The target is KdgR, a pectin degradation repressor protein from Coriobacteriia, and the sequence used here may represent one domain of it.

Target sequence: MPSRYNPAGHRSTLRVLSIFEALSATKSGLTMAEICRIVGAPKSSLFSILHTMADSDYVSYDETTGRYSIGLKTYLLGKAFDRESGGLSSFETAMRKIVASCGETCQLGVLDHGRVLYISRVDSPQHIRLSSEIGKTLPAHCTAIGKAILSRWDEELVRSLLPVPFEKTTEHAVKNMDDLMRQLEEVRRCGFAYDHQEMAEGVECVAVPIEKGGRLYGLSVSVPAYRFDTEVQNGVEHALSDAKDQLKHVS

Starting binder, a 65-residue minibinder: SRDAEVEALSRFFEEYGTDEQVALFQRLKSRFKALPPSDEEGRRNELRQMRVLQDYVLRKRLASR

Predicted complex (target, then binder):
């Protein structure tokens, strides 16, 4: 039973979480100076926190480069999540099949406070391809994954919980809640959510909602706009539908 | 069971929900209770909405973000 005080959070705890988020967004780690800048805290405040995190193996420190990165114990926490949630492996198997079928990058995400959190990705094998970083967040209202998940929410929940006014992205993005609701009704009717260059110019995305283990996910394929035609769209939709059907049969 | 899960959610929102969140939960609960137990799809859908609201309440909002 969750029982906790959380109107503003504890400052030191928030800093730990922010450090983890900053480190997860990079492949090569971050120096103390870089962490201080990203977290918005002085070195004197972060030194003991980082020392503790490194001593306990949640963070790794490379003395040669002076860089901190995600440590082994944090990886082991992720494995515990995989055991409890039924794991992400069934999703990743389905995602690899999608990429093999359509040749385009496939991504898996969840919603977190009005933003899409990407939790898995299988890259396109093509030389020119789209990529996003695991752990990064994007606004739900203009992403295919976000709209796919929101289509499974009750309208009152969407209006109550999704932040307004909408963060501005491209000129193609939905402008207000009423327009979003119309798009969500289309998603419910046709089974697919679209991001037609709403998040970024030159990027087209198609997504489906997946419910698994009592959680809602969005599964998407991202295609550079220059090669997104009707035949590609049909192939992507077929691949996503097949994956959705297969994931229903995995307990 | 779905009924047991809804009861656990009721206790959760009584303790942690704002007045607005409790009111929203009660509407979802009413819709769930109005469905026949044999309507598995409908009852699962309403339970999903309750879980969405619970997850929103559980997730900490970092005030400094």
């Amino acid at each position: 039973m969750p029982s906790r005080y959380n109107p503003a959070g504890h400052r030191s705890t928030l800093r730990v979480l922010s450090i983890f988020e900053a480190l997860s967004a990079t492949k090569s780690g971050l120096t103390m100076a870089e962490i201080c800048r990203i977290v918005g805290a002085p070195k004197s405040s972060l030194f003991s926190i980082l020392h503790t995190m490194a001593d306990s193996d949640y963070v790794s420190y490379d003395e040669t480069t002076g860089r901190y990165s995600i440590g082994l114990k944090t990886y082991l926490l992720g494995k515990a999540f995989d055991r409890e949630s039924g794991g992400l492996s069934s999703f990743e198997t389905a995602m690899r099949k999608i990429v093999a079928s359509c040749g385009e990058t496939c991504q898996l995400g969840v919603l977190d406070h009005g933003r899409v959190l990407y939790i898995s990705r299988v890259d396109s094998p093509q030389h020119i391809r789209l990529s996003s970083e695991i752990g990064k967040t994007l606004p739900a209202h203009c992403t295919a994954i976000g709209k796919a998940i929101l289509s499974r929410w009750d309208e009152e929940l969407v209006r109550s919980l999704l932040p307004v006014p909408f963060e501005k992205t491209t000129e193609h993005a939905v402008k207000n809640m009423d327009d979003l609701m119309r798009q969500l009704e289309e998603v419910r009717r046709c089974g697919f959510a679209y991001d037609h260059q709403e998040m970024a110019e030159g990027v087209e995305c198609v997504a489906v909602p997946i419910e698994k283990g009592g959680r809602l996910y969005g599964l998407s394929v991202s295609v550079p706009a220059y090669r997104f035609d009707t035949e590609v769209q049909n192939g992507v939709e077929h691949a996503l539908s097949d994956a959705k059907d297969q994931l229903k049969h995995v307990s | 069971s779905r009924d047991a899960e809804v009861e656990a959610l009721s206790r959760f929102f009584e303790e942690y929900g704002t007045d607005e969140q409790v009111a929203l939960f009660q509407r979802l609960k009413s819709r769930f209770k109005a469905l026949p137990p044999s309507d598995e799809e409908g009852r699962r859908n309403e339970l999903r909405q309750m879980r969405v609201l619970q997850d929103y309440v559980l997730r900490k909002r970092l005030a400094s973000r």

The site on KdgR centers on residues R152 to L161, a largely helical stretch in which charged side chains (R152, D154, E156) border hydrophobic ones (W153, L157, L161). It is flanked by D112 and H113, and by E211, G214 and L216. Nothing here has been measured: both structures and outcomes come from computational prediction.

The starting binder meets this surface mainly with its second and third helices. It serves as the first baseline, the best design so far, against which each variant is compared.

## Variant 1: position 61

Mutating R to W at position 61, in the binder's third helix, is predicted to be neutral. Neither side chain holds a steady contact with the target, so the large aromatic ring has no evident partner. The pose shifts, and binder R27 trades its salt bridge with target E156 for one with D154, to no net advantage. The baseline stays.

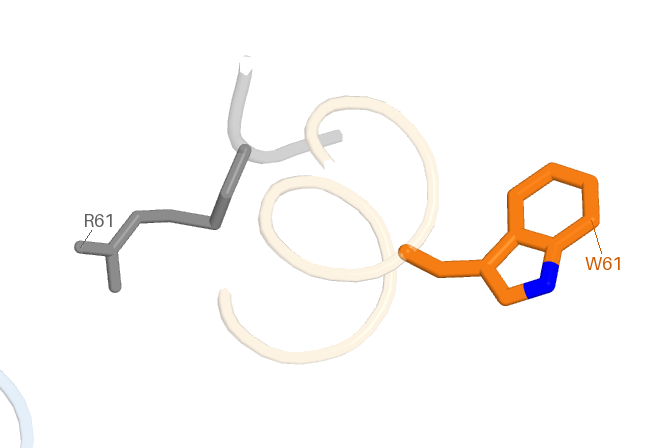
R to W at position 61, with the old binder laid onto the new pose: the old side chain is gray, the new one orange, and no target residue (blue in other close-ups) is near enough to draw. Throughout, dashed lines are the polar contacts of just the one model drawn; a bond that most other predictions lack is treated as absent in the text.

## Variant 2: position 63

Changing A to M at position 63 leaves predicted binding about the same. The pose moves, but near this end of the third helix the longer methionine finds no lasting contact, just as the alanine found none. The mutation is not kept.

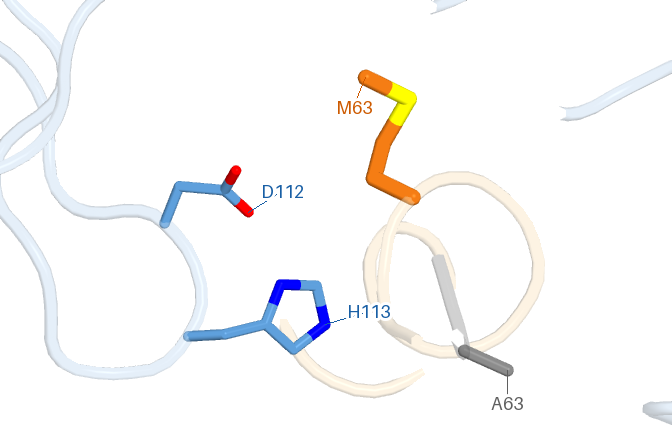
A to M at position 63 with target D112 and H113, the old binder laid onto the new pose.

## Variant 3: positions 61 and 63

Combining R to K at position 61 with A to M at position 63 is also neutral in the calculation. In a shifted pose, binder K61 only grazes target P7, and M63 again has no steady partner. Both positions appear peripheral to recognition, and the baseline is unchanged.

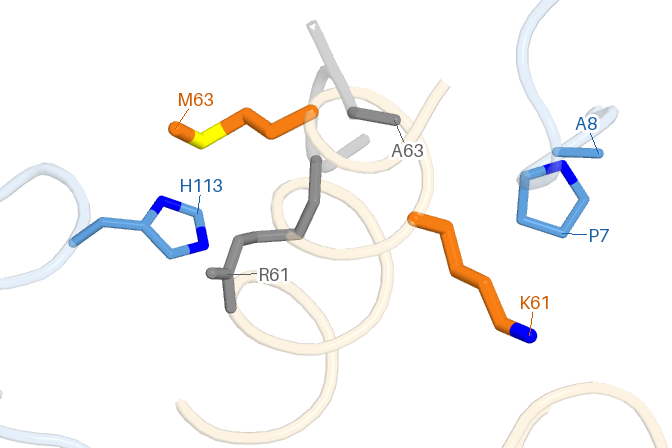
R to K at position 61 and A to M at position 63, with target P7, A8 and H113.

## Variant 4: position 24

Replacing L with S at position 24, in the second helix, is predicted to be deleterious. The leucine rests against target E156 and L157. With serine, the model cannot place the binder reliably, so no new contacts can be described. A small polar side chain probably fails to cover the nonpolar surface that leucine buries. Leucine stays.

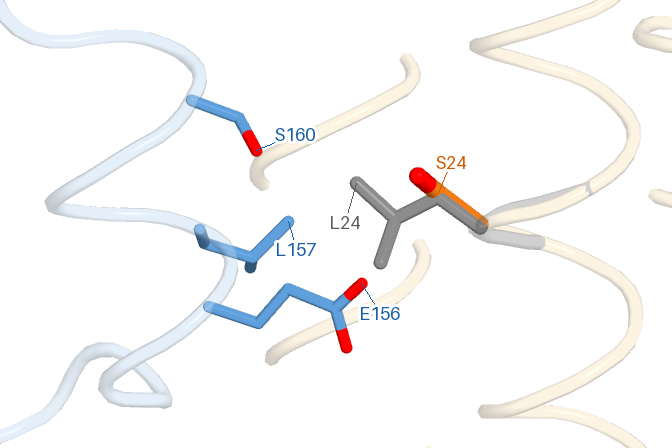
L to S at position 24 with target E156, L157 and S160, the variant laid onto the earlier design's pose.

## Variant 5: positions 48 and 56

The mutations R to Y at position 48 and Y to I at position 56, both in the third helix, together make little predicted difference. In the baseline, binder R48 lies against target E211 and L216 and forms a salt bridge with E211, but also sits near the like charge of R152. Binder Y56 touches target H113 and L161.

The variant adopts a different pose, with Y48 against target W153 and I56 against S160 and L161. One set of contacts seems to substitute for another, and the separate effects cannot be resolved. Neither mutation is carried forward.

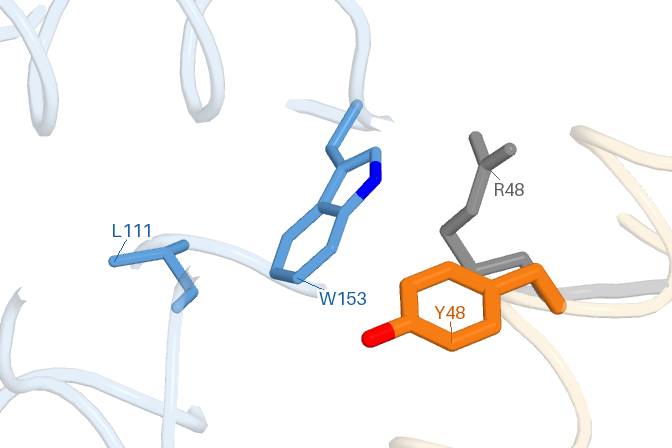
R to Y at position 48 with target L111 and W153, the old binder laid onto the new pose.

## Variant 6: position 46

The mutation E to Y at position 46, in the third helix, is strongly favored by the calculation. The glutamate has no steady target contact, whereas the tyrosine both lies against target D154 and hydrogen-bonds to it. Tyrosine suits an aspartate neighbor, offering a hydroxyl donor and a broad ring without a negative charge, which plausibly explains the gain.

As the pose adjusts, binder R31 gains a salt bridge with target E156. There are apparent costs: binder L53 leaves target L161, Y56 leaves H113, and E41 approaches the like charge of E211. This variant becomes the baseline.

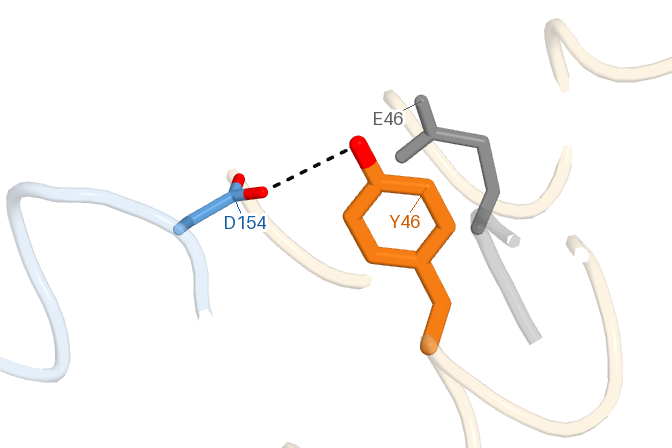
E to Y at position 46, with target D154.

## Variant 7: position 48

With R to I at position 48, predicted binding is stronger. Isoleucine gives up the arginine's salt bridge to target E211 and its hydrogen bond to the G214 backbone, and instead nestles against E211, G214, R215 and L216. The repulsive approach to target R152 disappears, as does that between binder E41 and target E211, while binder R44 settles against E211.

Compact nonpolar packing and relief of charge conflicts may together outweigh the lost polar bonds. Removing the charge need not suffice, since tyrosine here brought no gain, albeit in another background. I48 joins Y46 in the baseline.

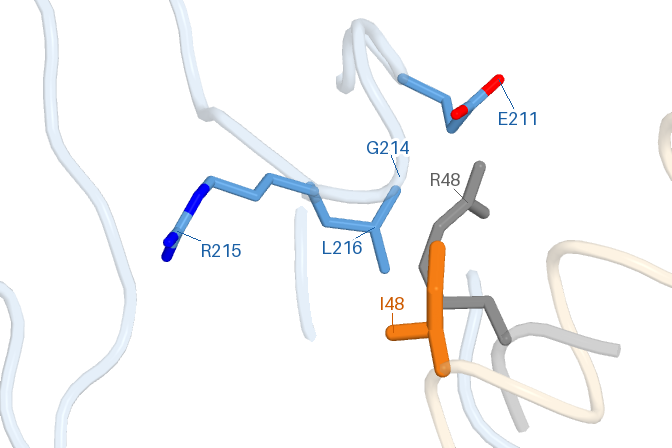
R to I at position 48, with target E211, G214, R215 and L216.

## Variant 8: positions 16 and 65

Pairing Y to F at position 16 with R to F at position 65 is predicted to be neutral. Binder Y16, in the first helix, touched target P2 and S3 in the starting design but has no steady partner in this baseline; F16 meets target P7 and A8. At the binder's tail, R65 brushes target A8 and R11, while F65 lies against L14 and V39. These added nonpolar contacts, away from the central site, bring no evident benefit and are not kept.

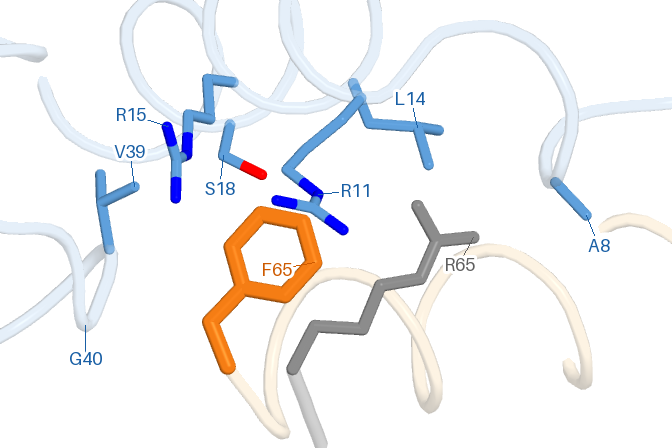
R to F at position 65, with target A8, R11, L14, R15, S18, V39 and G40.

## Variant 9: position 49

Mutating Q to R at position 49, in the third helix, is expected to hurt severely. The glutamine hydrogen-bonds to the backbone of target R152 and D154 while resting against W153 and L157. The arginine variant yields no trustworthy pose. Its longer, charged side chain presumably cannot reproduce the amide's fit in this space, so the baseline stands.

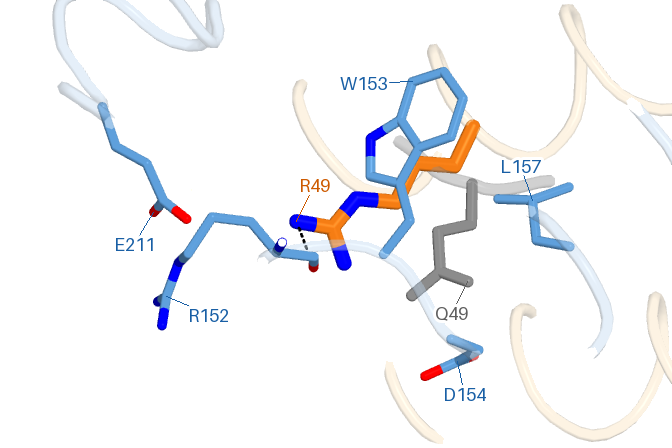
Q to R at position 49, with target R152, W153, D154, L157 and E211.

## Variant 10: position 53

Changing L to R at position 53, one helical turn along, makes predicted binding much weaker. The leucine's contact with target L157 gives way to a hydrogen bond with S160. The pose shifts: binder Q49 loses its bond to the target R152 backbone, and V52 takes the place of Y56 against target L161. A hydrogen bond seems poor compensation for putting a charge beside this hydrophobic patch. Leucine is retained.

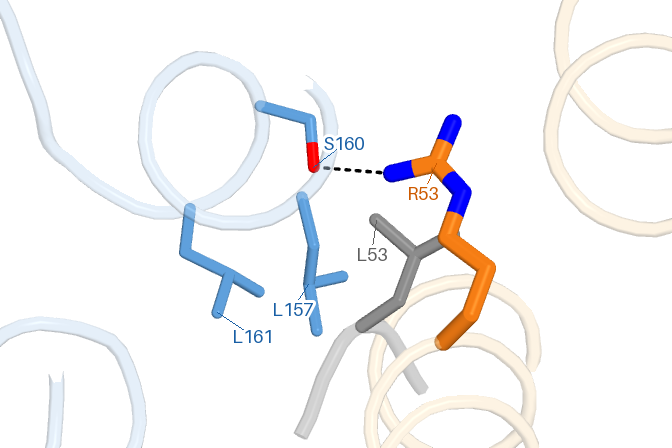
L to R at position 53, with target L157, S160 and L161.

## Variant 11: position 59

The mutation R to Y at position 59, late in the third helix, is disfavored by the calculation. Both side chains lie against target H113, but only arginine forms a salt bridge with D112. Loss of that charge pair is the likely cause, and R59 remains.

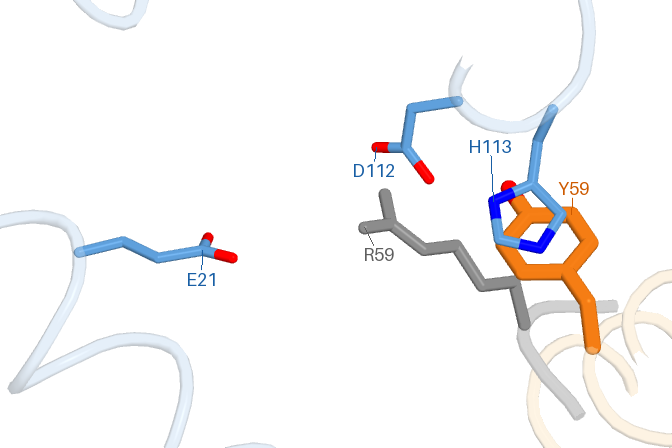
R to Y at position 59, with target E21, D112 and H113.

## Variant 12: positions 49 and 62

Together, Q to L at position 49 and L to V at position 62 are predicted to be highly deleterious. Binder L49 still meets target W153 and L157 but cannot make the side-chain hydrogen bonds to the target backbone. V62 loses a marginal contact with target L14.

In the shifted pose, binder Y46 also loses its hydrogen bond to target D154, and new ones from binder N45 to target R152 and from Y56 to the G114 backbone do not appear to compensate. Position 49 is the likelier cause, though this pair alone cannot establish it. Both mutations are dropped.

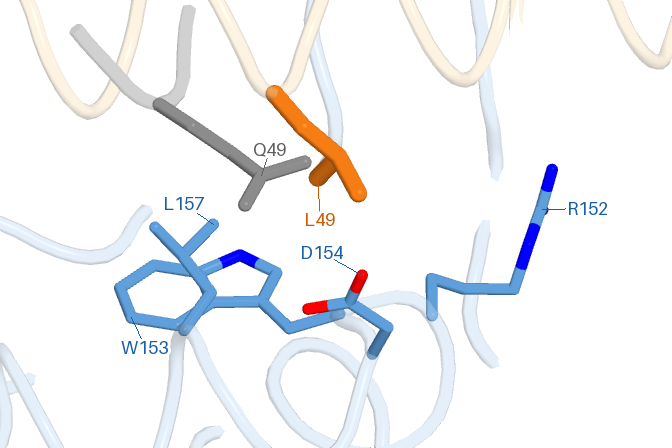
Q to L at position 49, with target R152, W153, D154 and L157.

## Variant 13: positions 16 and 27

Introducing Y to N at position 16 and R to N at position 27 has little effect on predicted binding. Neither residue at 16 engages the target steadily. In the second helix, N27 replaces the arginine's packing and salt bridge at target E156 with a hydrogen bond to the same residue, and binder R31 moves against target D154 as the pose shifts. A neutral donor seems adequate in this setting, but the baseline stays.

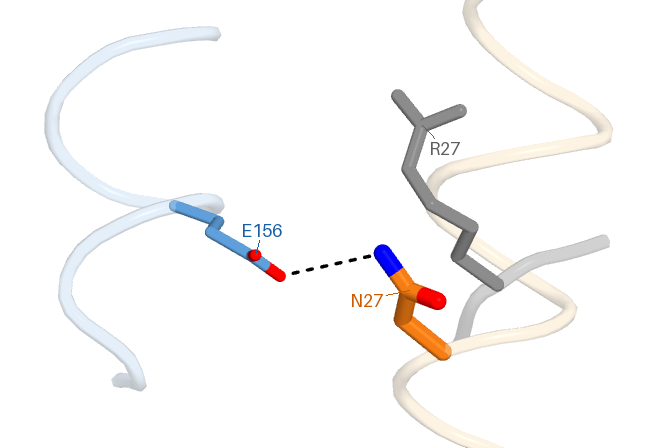
R to N at position 27, with target E156.

## Variant 14: position 49

On its own, Q to L at position 49 is strongly disfavored by the calculation. Leucine contacts target W153, D154 and L157, yet the hydrogen bonds to the R152 and D154 backbone are gone. This mutation therefore suffices for a large predicted loss without the change at 62. Probably it covers polar backbone groups while leaving them unpaired. It is not kept.

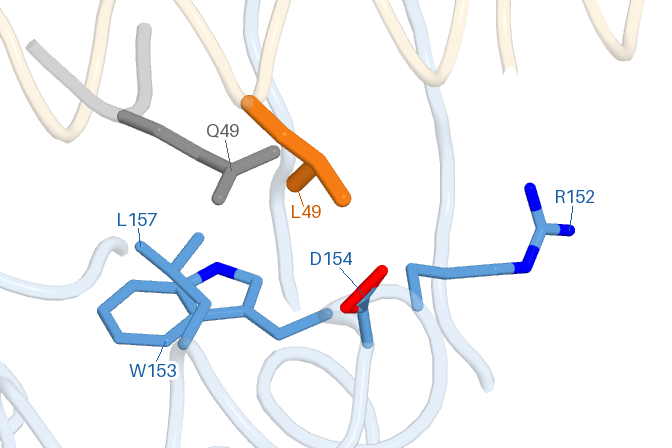
Q to L at position 49 as a single mutation, with target R152, W153, D154 and L157.

## Variant 15: positions 49 and 58

The combination of Q to N at position 49 and L to R at position 58 is predicted to be beneficial. Asparagine, a shorter amide, preserves the hydrogen bonds to the backbone of target R152 and D154, along with the contacts to W153 and L157. Further along the third helix, L58 touches target Y5, whereas R58 has no steady partner.

The pose shifts, bringing binder N45 against target R152 and V52 against L157, while R44 loses its packing with E211. The shorter amide may seat the helix more closely, but neither mutation is tested alone, so the gain belongs to the pair. Both are kept.

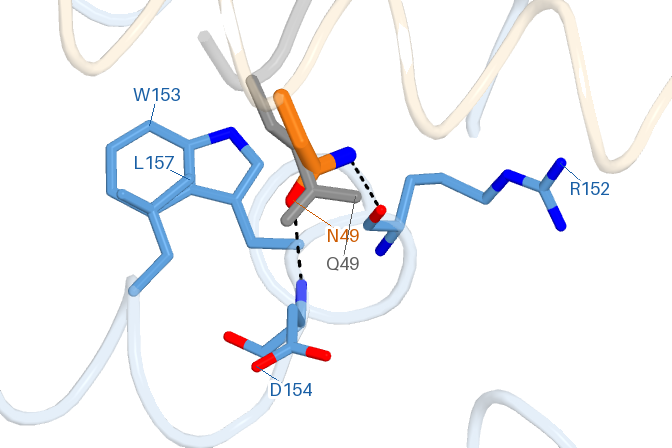
Q to N at position 49, with target R152, W153, D154 and L157.

## The resulting design

Variant 15 is the best design overall. It carries E to Y at position 46, R to I at position 48, Q to N at position 49 and L to R at position 58. Its interface is modelled with confidence, and its predicted binding is much stronger than that of the starting binder.

Final sequence: SRDAEVEALSRFFEEYGTDEQVALFQRLKSRFKALPPSDEEGRRNYLINMRVLQDYVRRKRLASR

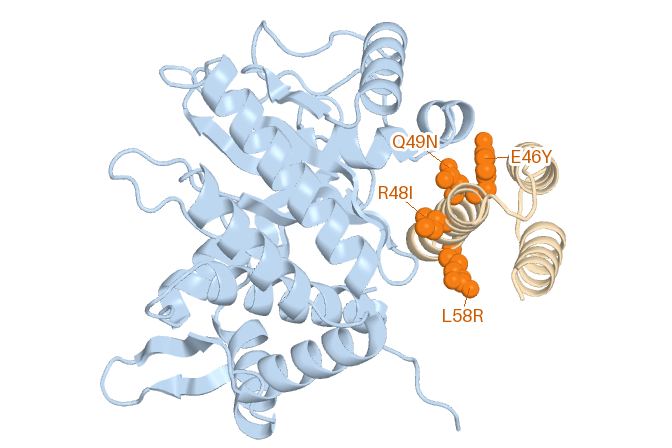
The whole final complex, with the target pale blue, the binder pale orange and side chains that differ from the start as orange spheres.

## What KdgR asks of a binder

The predictions favor an amide at binder position 49, N or Q, that hydrogen-bonds to the backbone of target R152 and D154. Around it, they favor tyrosine at 46 for target D154, isoleucine at 48 against target E211, G214 and L216, and leucines at 24 and 53 against target L157. Binder V52 and Y56 extend this nonpolar cover across target W153, L157 and L161.

At the rim, the calculation prefers arginine at 59, paired with target D112. The final model also pairs binder R31 with target D154 and E156, E41 with R152, and R44 with E211, though these positions are not mutated. Position 27 appears to accept either a charged or a neutral donor for target E156.

The changes to avoid, by these predictions, are leucine or arginine at 49, arginine at 53, serine at 24 and tyrosine at 59. The substitutions tried at 16, 61, 63 and 65 offer little, which suggests that hydrophobic bulk is best placed at the central site, with the target's backbone hydrogen bonds kept satisfied.